# A minibinder against a DUF3168 domain-containing protein

The target is a DUF3168 domain-containing protein from Weeksellaceae.

Target sequence: MRNSVIEAKQWIYNELKNGGVGSIITGDLYKDFRPAGSTKEDVVVNAITINSTFFQTGAFNVNCYVPYLKVKINAIDQNVPNEIRLKAVSDKVKPILERKFTDKYNVDIEFEQTIMDGNDCYINFRLKLNAFNNN

Starting binder: SEEEKKTKRIIKRYQSLLKEVEQASEEDFSEEEKEEKKILIKLLKLWINQLKKKLKDLERKRKNQ

Modelled complex:
Amino acid sequence: MRNSVIEAKQWIYNELKNGGVGSIITGDLYKDFRPAGSTKEDVVVNAITINSTFFQTGAFNVNCYVPYLKVKINAIDQNVPNEIRLKAVSDKVKPILERKFTDKYNVDIEFEQTIMDGNDCYINFRLKLNAFNNN
Amino acid sequence: SEEEKKTKRIIKRYQSLLKEVEQASEEDFSEEEKEEKKILIKLLKLWINQLKKKLKDLERKRKNQ
Repeated sequence: MRNSVIEAKQWIYNELKNGGVGSIITGDLYKDFRPAGSTKEDVVVNAITINSTFFQTGAFNVNCYVPYLKVKINAIDQNVPNEIRLKAVSDKVKPILERKFTDKYNVDIEFEQTIMDGNDCYINFRLKLNAFNNN
Repeated sequence: SEEEKKTKRIIKRYQSLLKEVEQASEEDFSEEEKEEKKILIKLLKLWINQLKKKLKDLERKRKNQ
């Protein structure tokens, strides 16, 4: 039976949950969306694609949001990345996803990058997933 | 350890998958499917090797405690 993108997203979510990500972040683990206006450290899983060729392959994101530090420079507030928290969240998430093998699927990190998008700062982990249709 | 046992089980699972793929008949395969079979065989061998390295590291850590 072929796996849906929804099922594969759930697998990645479960890996993060079982790996204890919730224990070190101030917010929560979500699929697709975090609460609007969140000022917490949230981790979000979303899907890009899943292809069904000879075996299933897919691309997913894990985005680790960490609020900016607000720093006054010349009496002007500036948003700067909170590198201490970014590193702490990354150090928890990366080992869970890096070269993760199960009997049904495997996941690895293709790349990671820090994104500053308006009021949001997050680490993006781009994932490659492979899945097997074996009963 | 439990992680060692799990890793050994996954290795056996991937070795079984590799054998099944290698033994799959190509009688009705398109050229695209033949190429995808070759790619999957290469990937399975790579993944098995990575798993074996993981297992060796786990065994080393246990023995060093």

Every structure and every effect on binding described here is computed rather than measured.

## Around target F101 and F132

The binder's K54Q mutation is predicted to leave affinity about where it was. K54, on helix 2, has no lasting contact with the target, whereas the glutamine hydrogen-bonds to the backbone of target R99 and rests against target F101. These contacts bring no evident gain, so the starting design remains the template, the best design so far on which each variant is built.

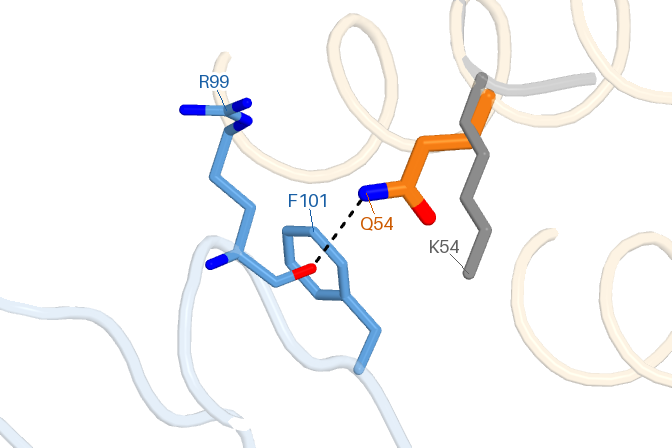
K54Q beside target R99 and F101, with the old side chain in gray, the new one in orange and target residues in blue. Dashes in these pictures mark polar contacts in a single prediction; only those that persist from model to model count as bonds in the text.

For this binder, L51Y is expected to hinder binding severely. L51, also on helix 2, lies against target F101, and with tyrosine there the binder cannot be placed reliably. The ring may be too bulky for the space, and we keep leucine.

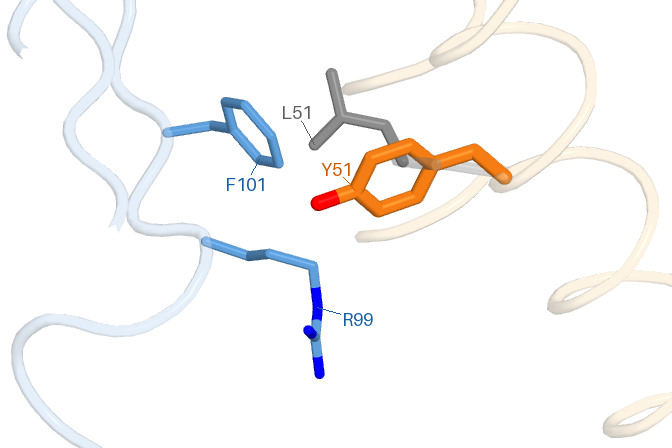
L51Y with target R99 and F101.

Under L17I, the modelled interface becomes neither stronger nor weaker. Either isomer reaches from helix 1 to target F132, and in the variant binder L44 meets that ring too. The site seems indifferent to this change in branching, and the template stays as it is.

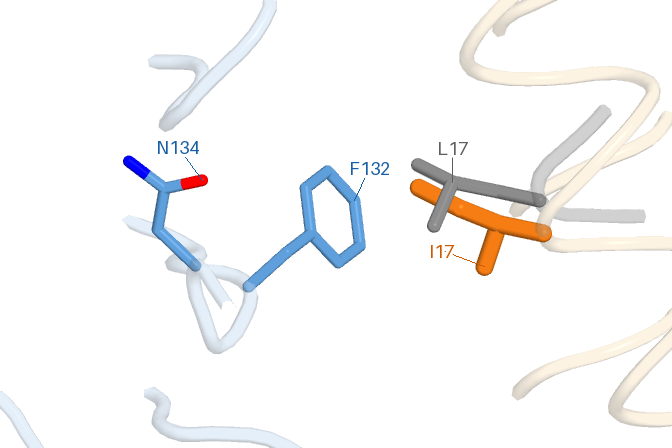
L17I with target F132 and N134.

The same exchange on helix 2, L51I, hardly alters predicted affinity. Isoleucine preserves the contact with target F101, as one might expect of an aliphatic side chain of the same volume. It is not carried forward.

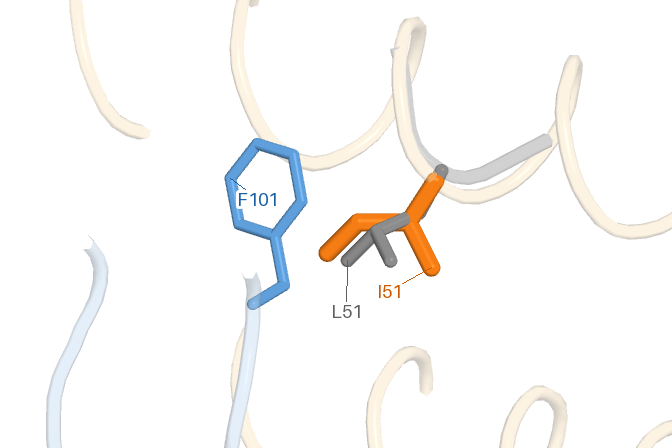
L51I with target F101.

Together, I10L, Y14L and L43F greatly hinder predicted binding. In the template, binder I10 sits against target F101 and T102, and binder L43 only grazes target F55. Binder Y14 contacts target F101 and F132 while hydrogen-bonding to target N106 and the backbone of target T102. The variant has no dependable bound arrangement, and it cannot tell us which mutation is responsible.

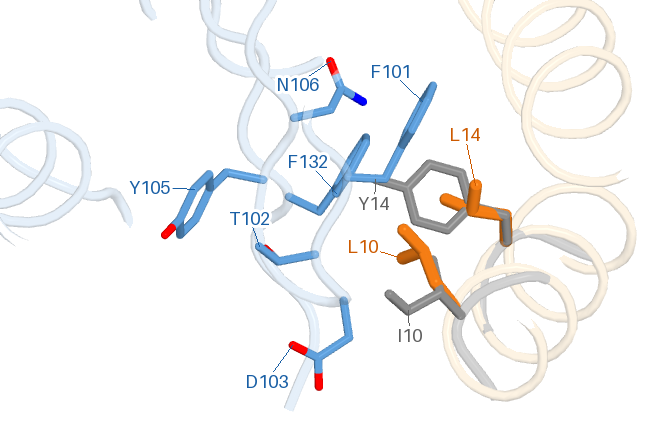
Y14L and I10L, laid onto the template's pose, with target F101, T102, N106 and F132.

With Y14F alone, the interface is predicted to become much weaker. Phenylalanine keeps the ring that lay against target F101 and F132, yet the binder no longer docks convincingly. Only the hydroxyl is missing, so I infer that its hydrogen bonds to target T102 and N106 help fix helix 1 in place. Their loss could also account for the preceding variant.

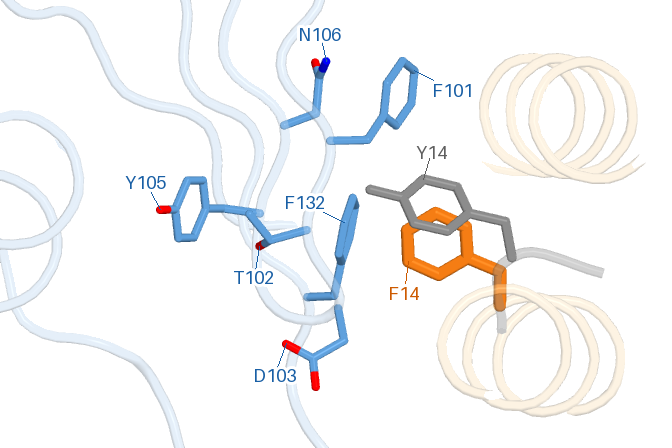
Y14F with target F101, T102, N106 and F132.

Within the binder, L51W sharply decreases computed affinity. Leucine fitted against target F101, but tryptophan yields no trustworthy complex. As with tyrosine, I suspect that a large, rigid ring crowds the site.

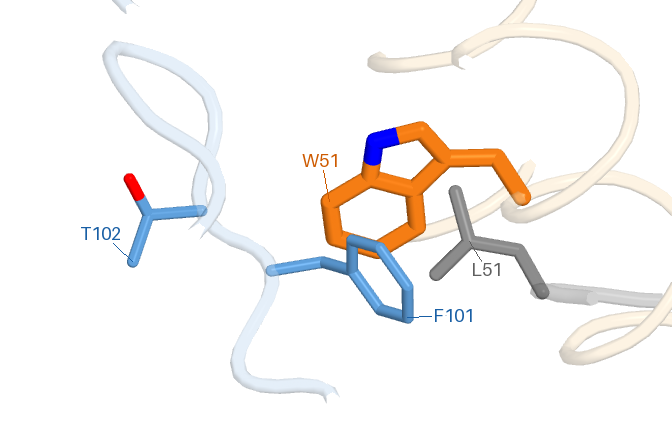
L51W with target F101 and T102.

Next door, Q50W is predicted to hinder binding. The glutamine touches target F101, while the indole reaches target T102 as well, and the binder shifts. Binder I10 leaves those residues for target D103, whose backbone now hydrogen-bonds to binder Y14 instead of R13. Binder E3 also ends up near the like charge of target D103. The rearrangement probably costs more than the added surface returns, so the template is unchanged.

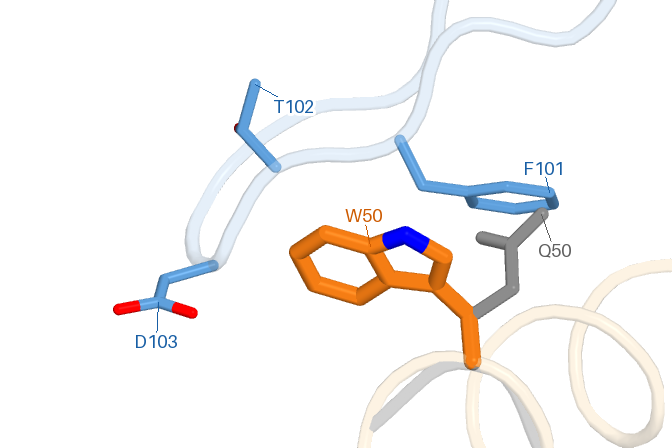
Q50W with target F101, T102 and D103, the old binder laid onto the new pose.

Under L51F, the modelled interface becomes far weaker. Leucine's contact with target F101 gives way to a complex too uncertain to interpret. Phenylalanine has no polar group, which points to ring size or shape as the problem it shares with tyrosine and tryptophan.

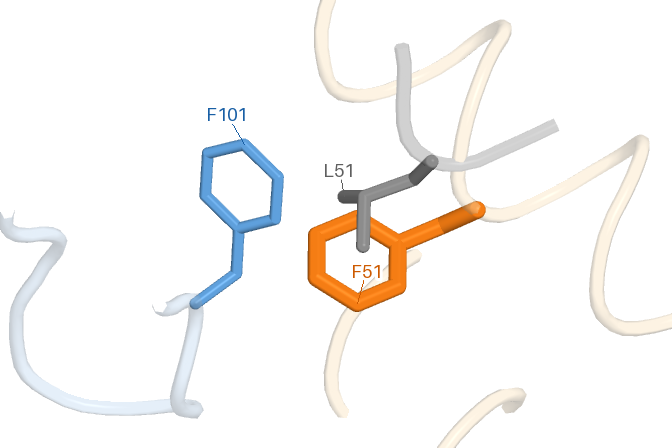
L51F with target F101.

## The target's T53–F55 loop and the surface around N130

The combination of S16E, L40F and Q50M increases the binder's predicted affinity. Binder position 16 makes no persistent contact before or after. On helix 2, F40 retains leucine's contacts with target F54 and F55 and adds target F132, while M50 stays on target F101 and extends to target R99. Binder E36 trades its packing against target F54 for a hydrogen bond to target T53, and binder R13 loses its bond to the backbone of target D103. Broader nonpolar packing is a plausible cause, though no single mutation can take the credit. This variant becomes the template.

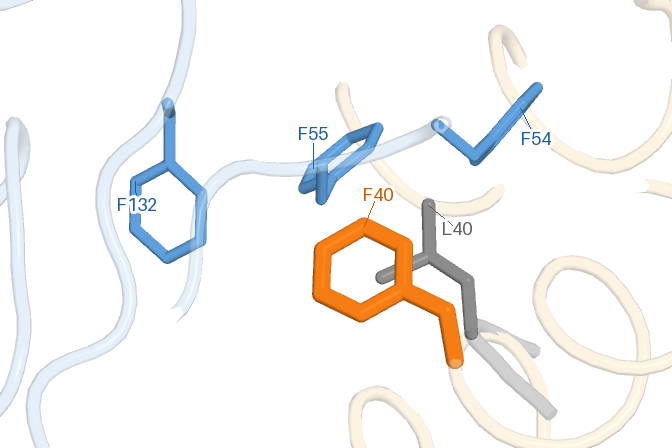
L40F with target F54, F55 and F132.

On this new template, F40W is expected to help binding. The indole stays against target F54 and F55, exchanges target F132 for N130, and hydrogen-bonds to target T53, which loses its bond to binder E36. Binder L17 also gains target F55. Tryptophan offers a broad face and an NH donor, which seems to suit a patch that mixes aromatic and polar residues. We carry W40 forward.

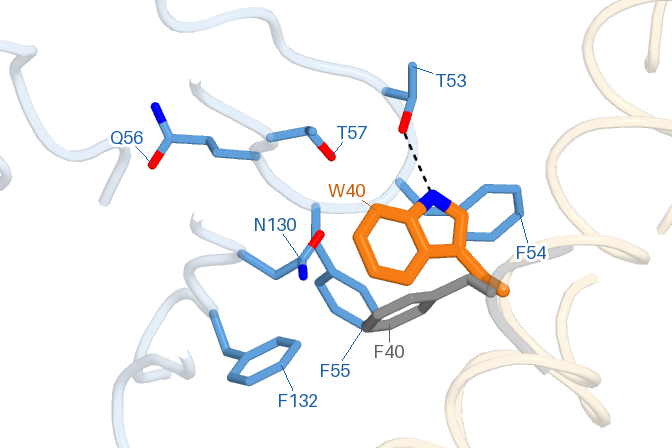
F40W with target T53, F54, F55, N130 and F132.

When L51F is made in this background, the predicted interface becomes much weaker. This time there is a complex to inspect, and F51 touches target F101 as leucine did. However, binder W47 loses target N106 and N130, and binder W40 loses its hydrogen bond to target T53. The extra bulk appears to disturb the seating of helix 2 several turns away, and L51 stays.

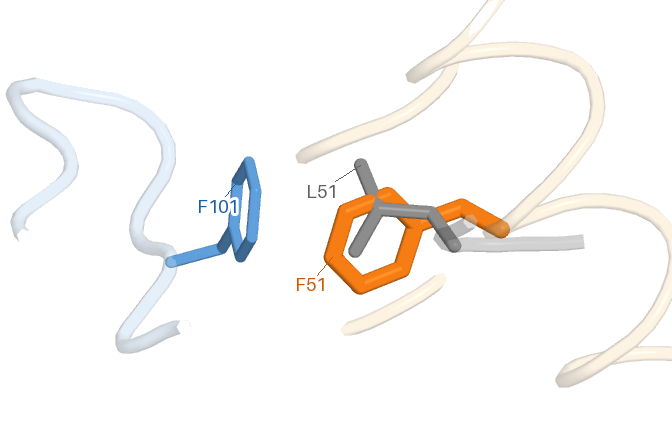
L51F with target F101.

The binder's W47Y mutation greatly decreases modelled affinity. W47, in the middle of helix 2, spans target F101, N106, N130 and F132. Tyrosine holds on to target F101 and hydrogen-bonds to target N130, but gives up the rest. Binder W40 picks up target F132 and loses its bond to target T53. A new hydrogen bond apparently cannot replace the indole's coverage, so we keep W47.

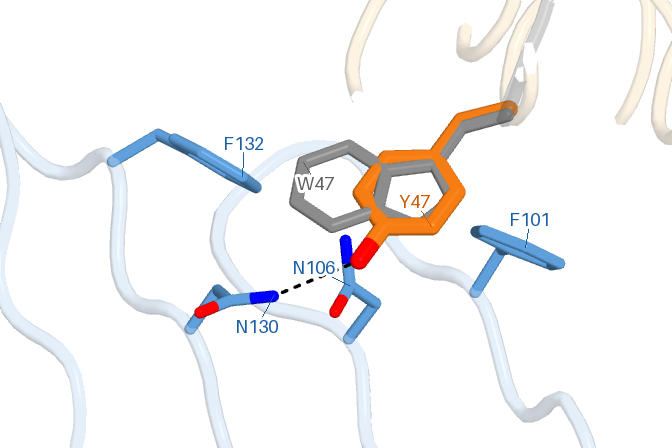
W47Y with target F101, N106, N130 and F132.

For this binder, K37L is predicted to help binding. Both side chains lie against target F54, but leucine offers that ring a nonpolar surface without a charged tip, which may be the advantage. Binder W40 gains target Q56, while binder F29 and W40 both lose target F54, so the contacts alone do not settle the cause. L37 joins the template.

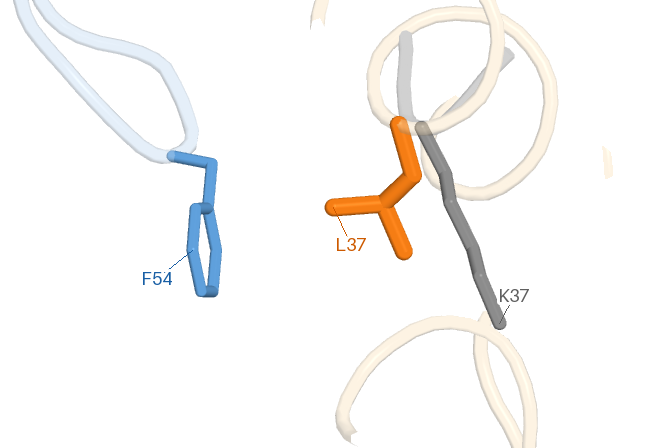
K37L with target F54.

Under the reversal W40F, the computed interface becomes far weaker. Phenylalanine keeps target F55 and reaches target F132, but forfeits the hydrogen bond to target T53 and the contacts with target Q56, T57 and N130. Binder L17 and V21 lose their hold on the target loop, although binder F29 and E33 now meet target F54. This supports the idea that the indole's reach and its donor matter here, and W40 is retained.

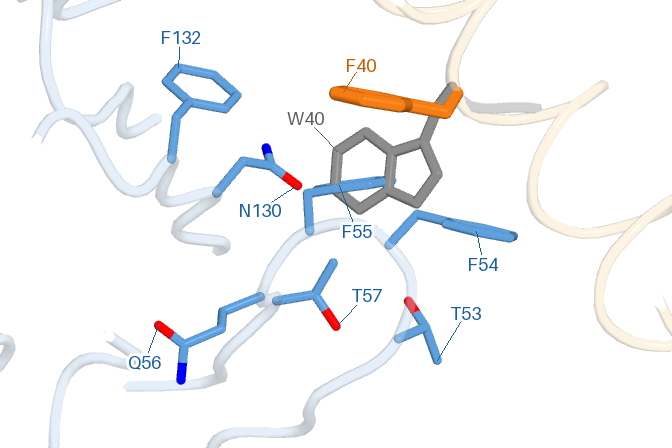
W40F with target T53, F55, Q56, T57, N130 and F132.

## The F101 and F54 ends of the target site

Within the binder, L51V makes little difference to predicted affinity. Valine still touches target F101, so this position seems to accept a somewhat smaller aliphatic side chain far more readily than an aromatic one. The template keeps leucine.

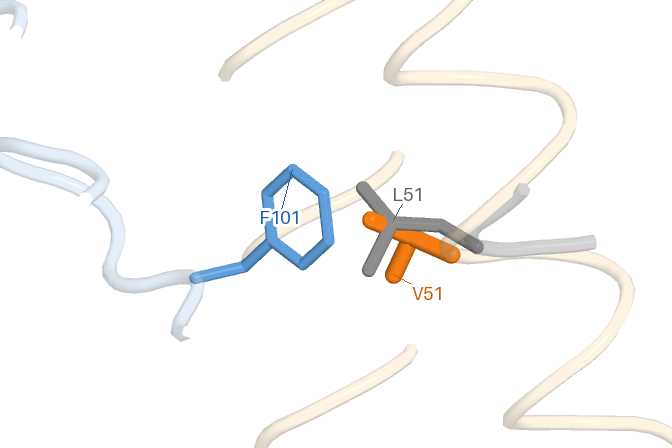
L51V with target F101.

Made together, Y14H, E20Y and E36L are expected to hinder binding severely. In the template, binder E20 rests on target F54, binder E36 rests on target T53, and binder Y14 bonds to target T102 and N106. The variant cannot be positioned with any assurance. Histidine may be too short to make tyrosine's hydrogen bonds, which would agree with Y14F, but the other mutations could contribute. None is kept.

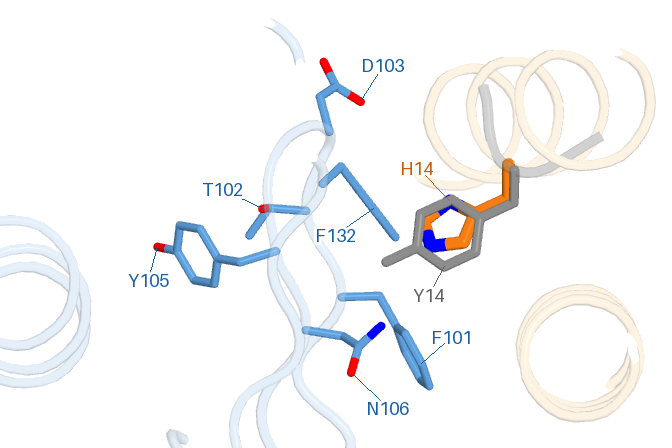
Y14H with target F101, T102, N106 and F132.

## The interface as a whole

The best design carries S16E, K37L, L40W and Q50M. It is predicted to bind far better than the starting design, and its interface is modelled with confidence.

Final binder: SEEEKKTKRIIKRYQELLKEVEQASEEDFSEEEKEELKIWIKLLKLWINMLKKKLKDLERKRKNQ

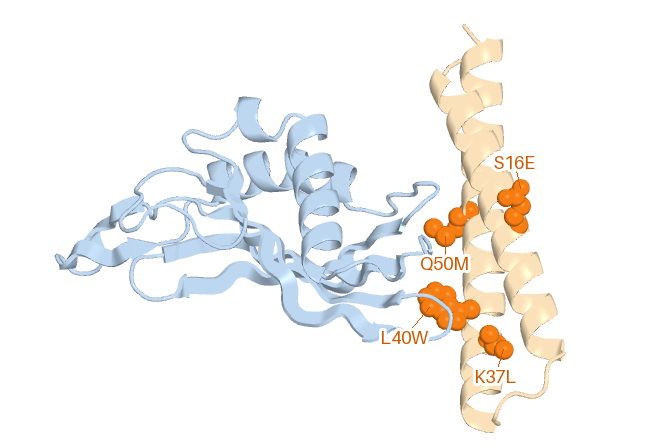
The final complex, with the target in pale blue, the binder in pale orange and side chains that differ from the start as orange spheres.

The predictions favor a binder that covers the target's F54, F55, F101 and F132 and hydrogen-bonds to the polar groups beside them. The clearest anchors are binder Y14, whose hydroxyl reaches target T102 and N106, binder W40, which bonds to target T53, and binder W47, which bridges target F101 and F132. Around these, the models prefer leucine to lysine at binder position 37 and accept leucine or isoleucine at 17. Binder M50 and E16 are compatible, though neither is tested alone. At binder position 51, leucine, isoleucine and valine serve about equally.

The predictions argue against aromatic rings at binder position 51, tryptophan at 50, smaller rings in place of W40 or W47, and removal of the Y14 hydroxyl.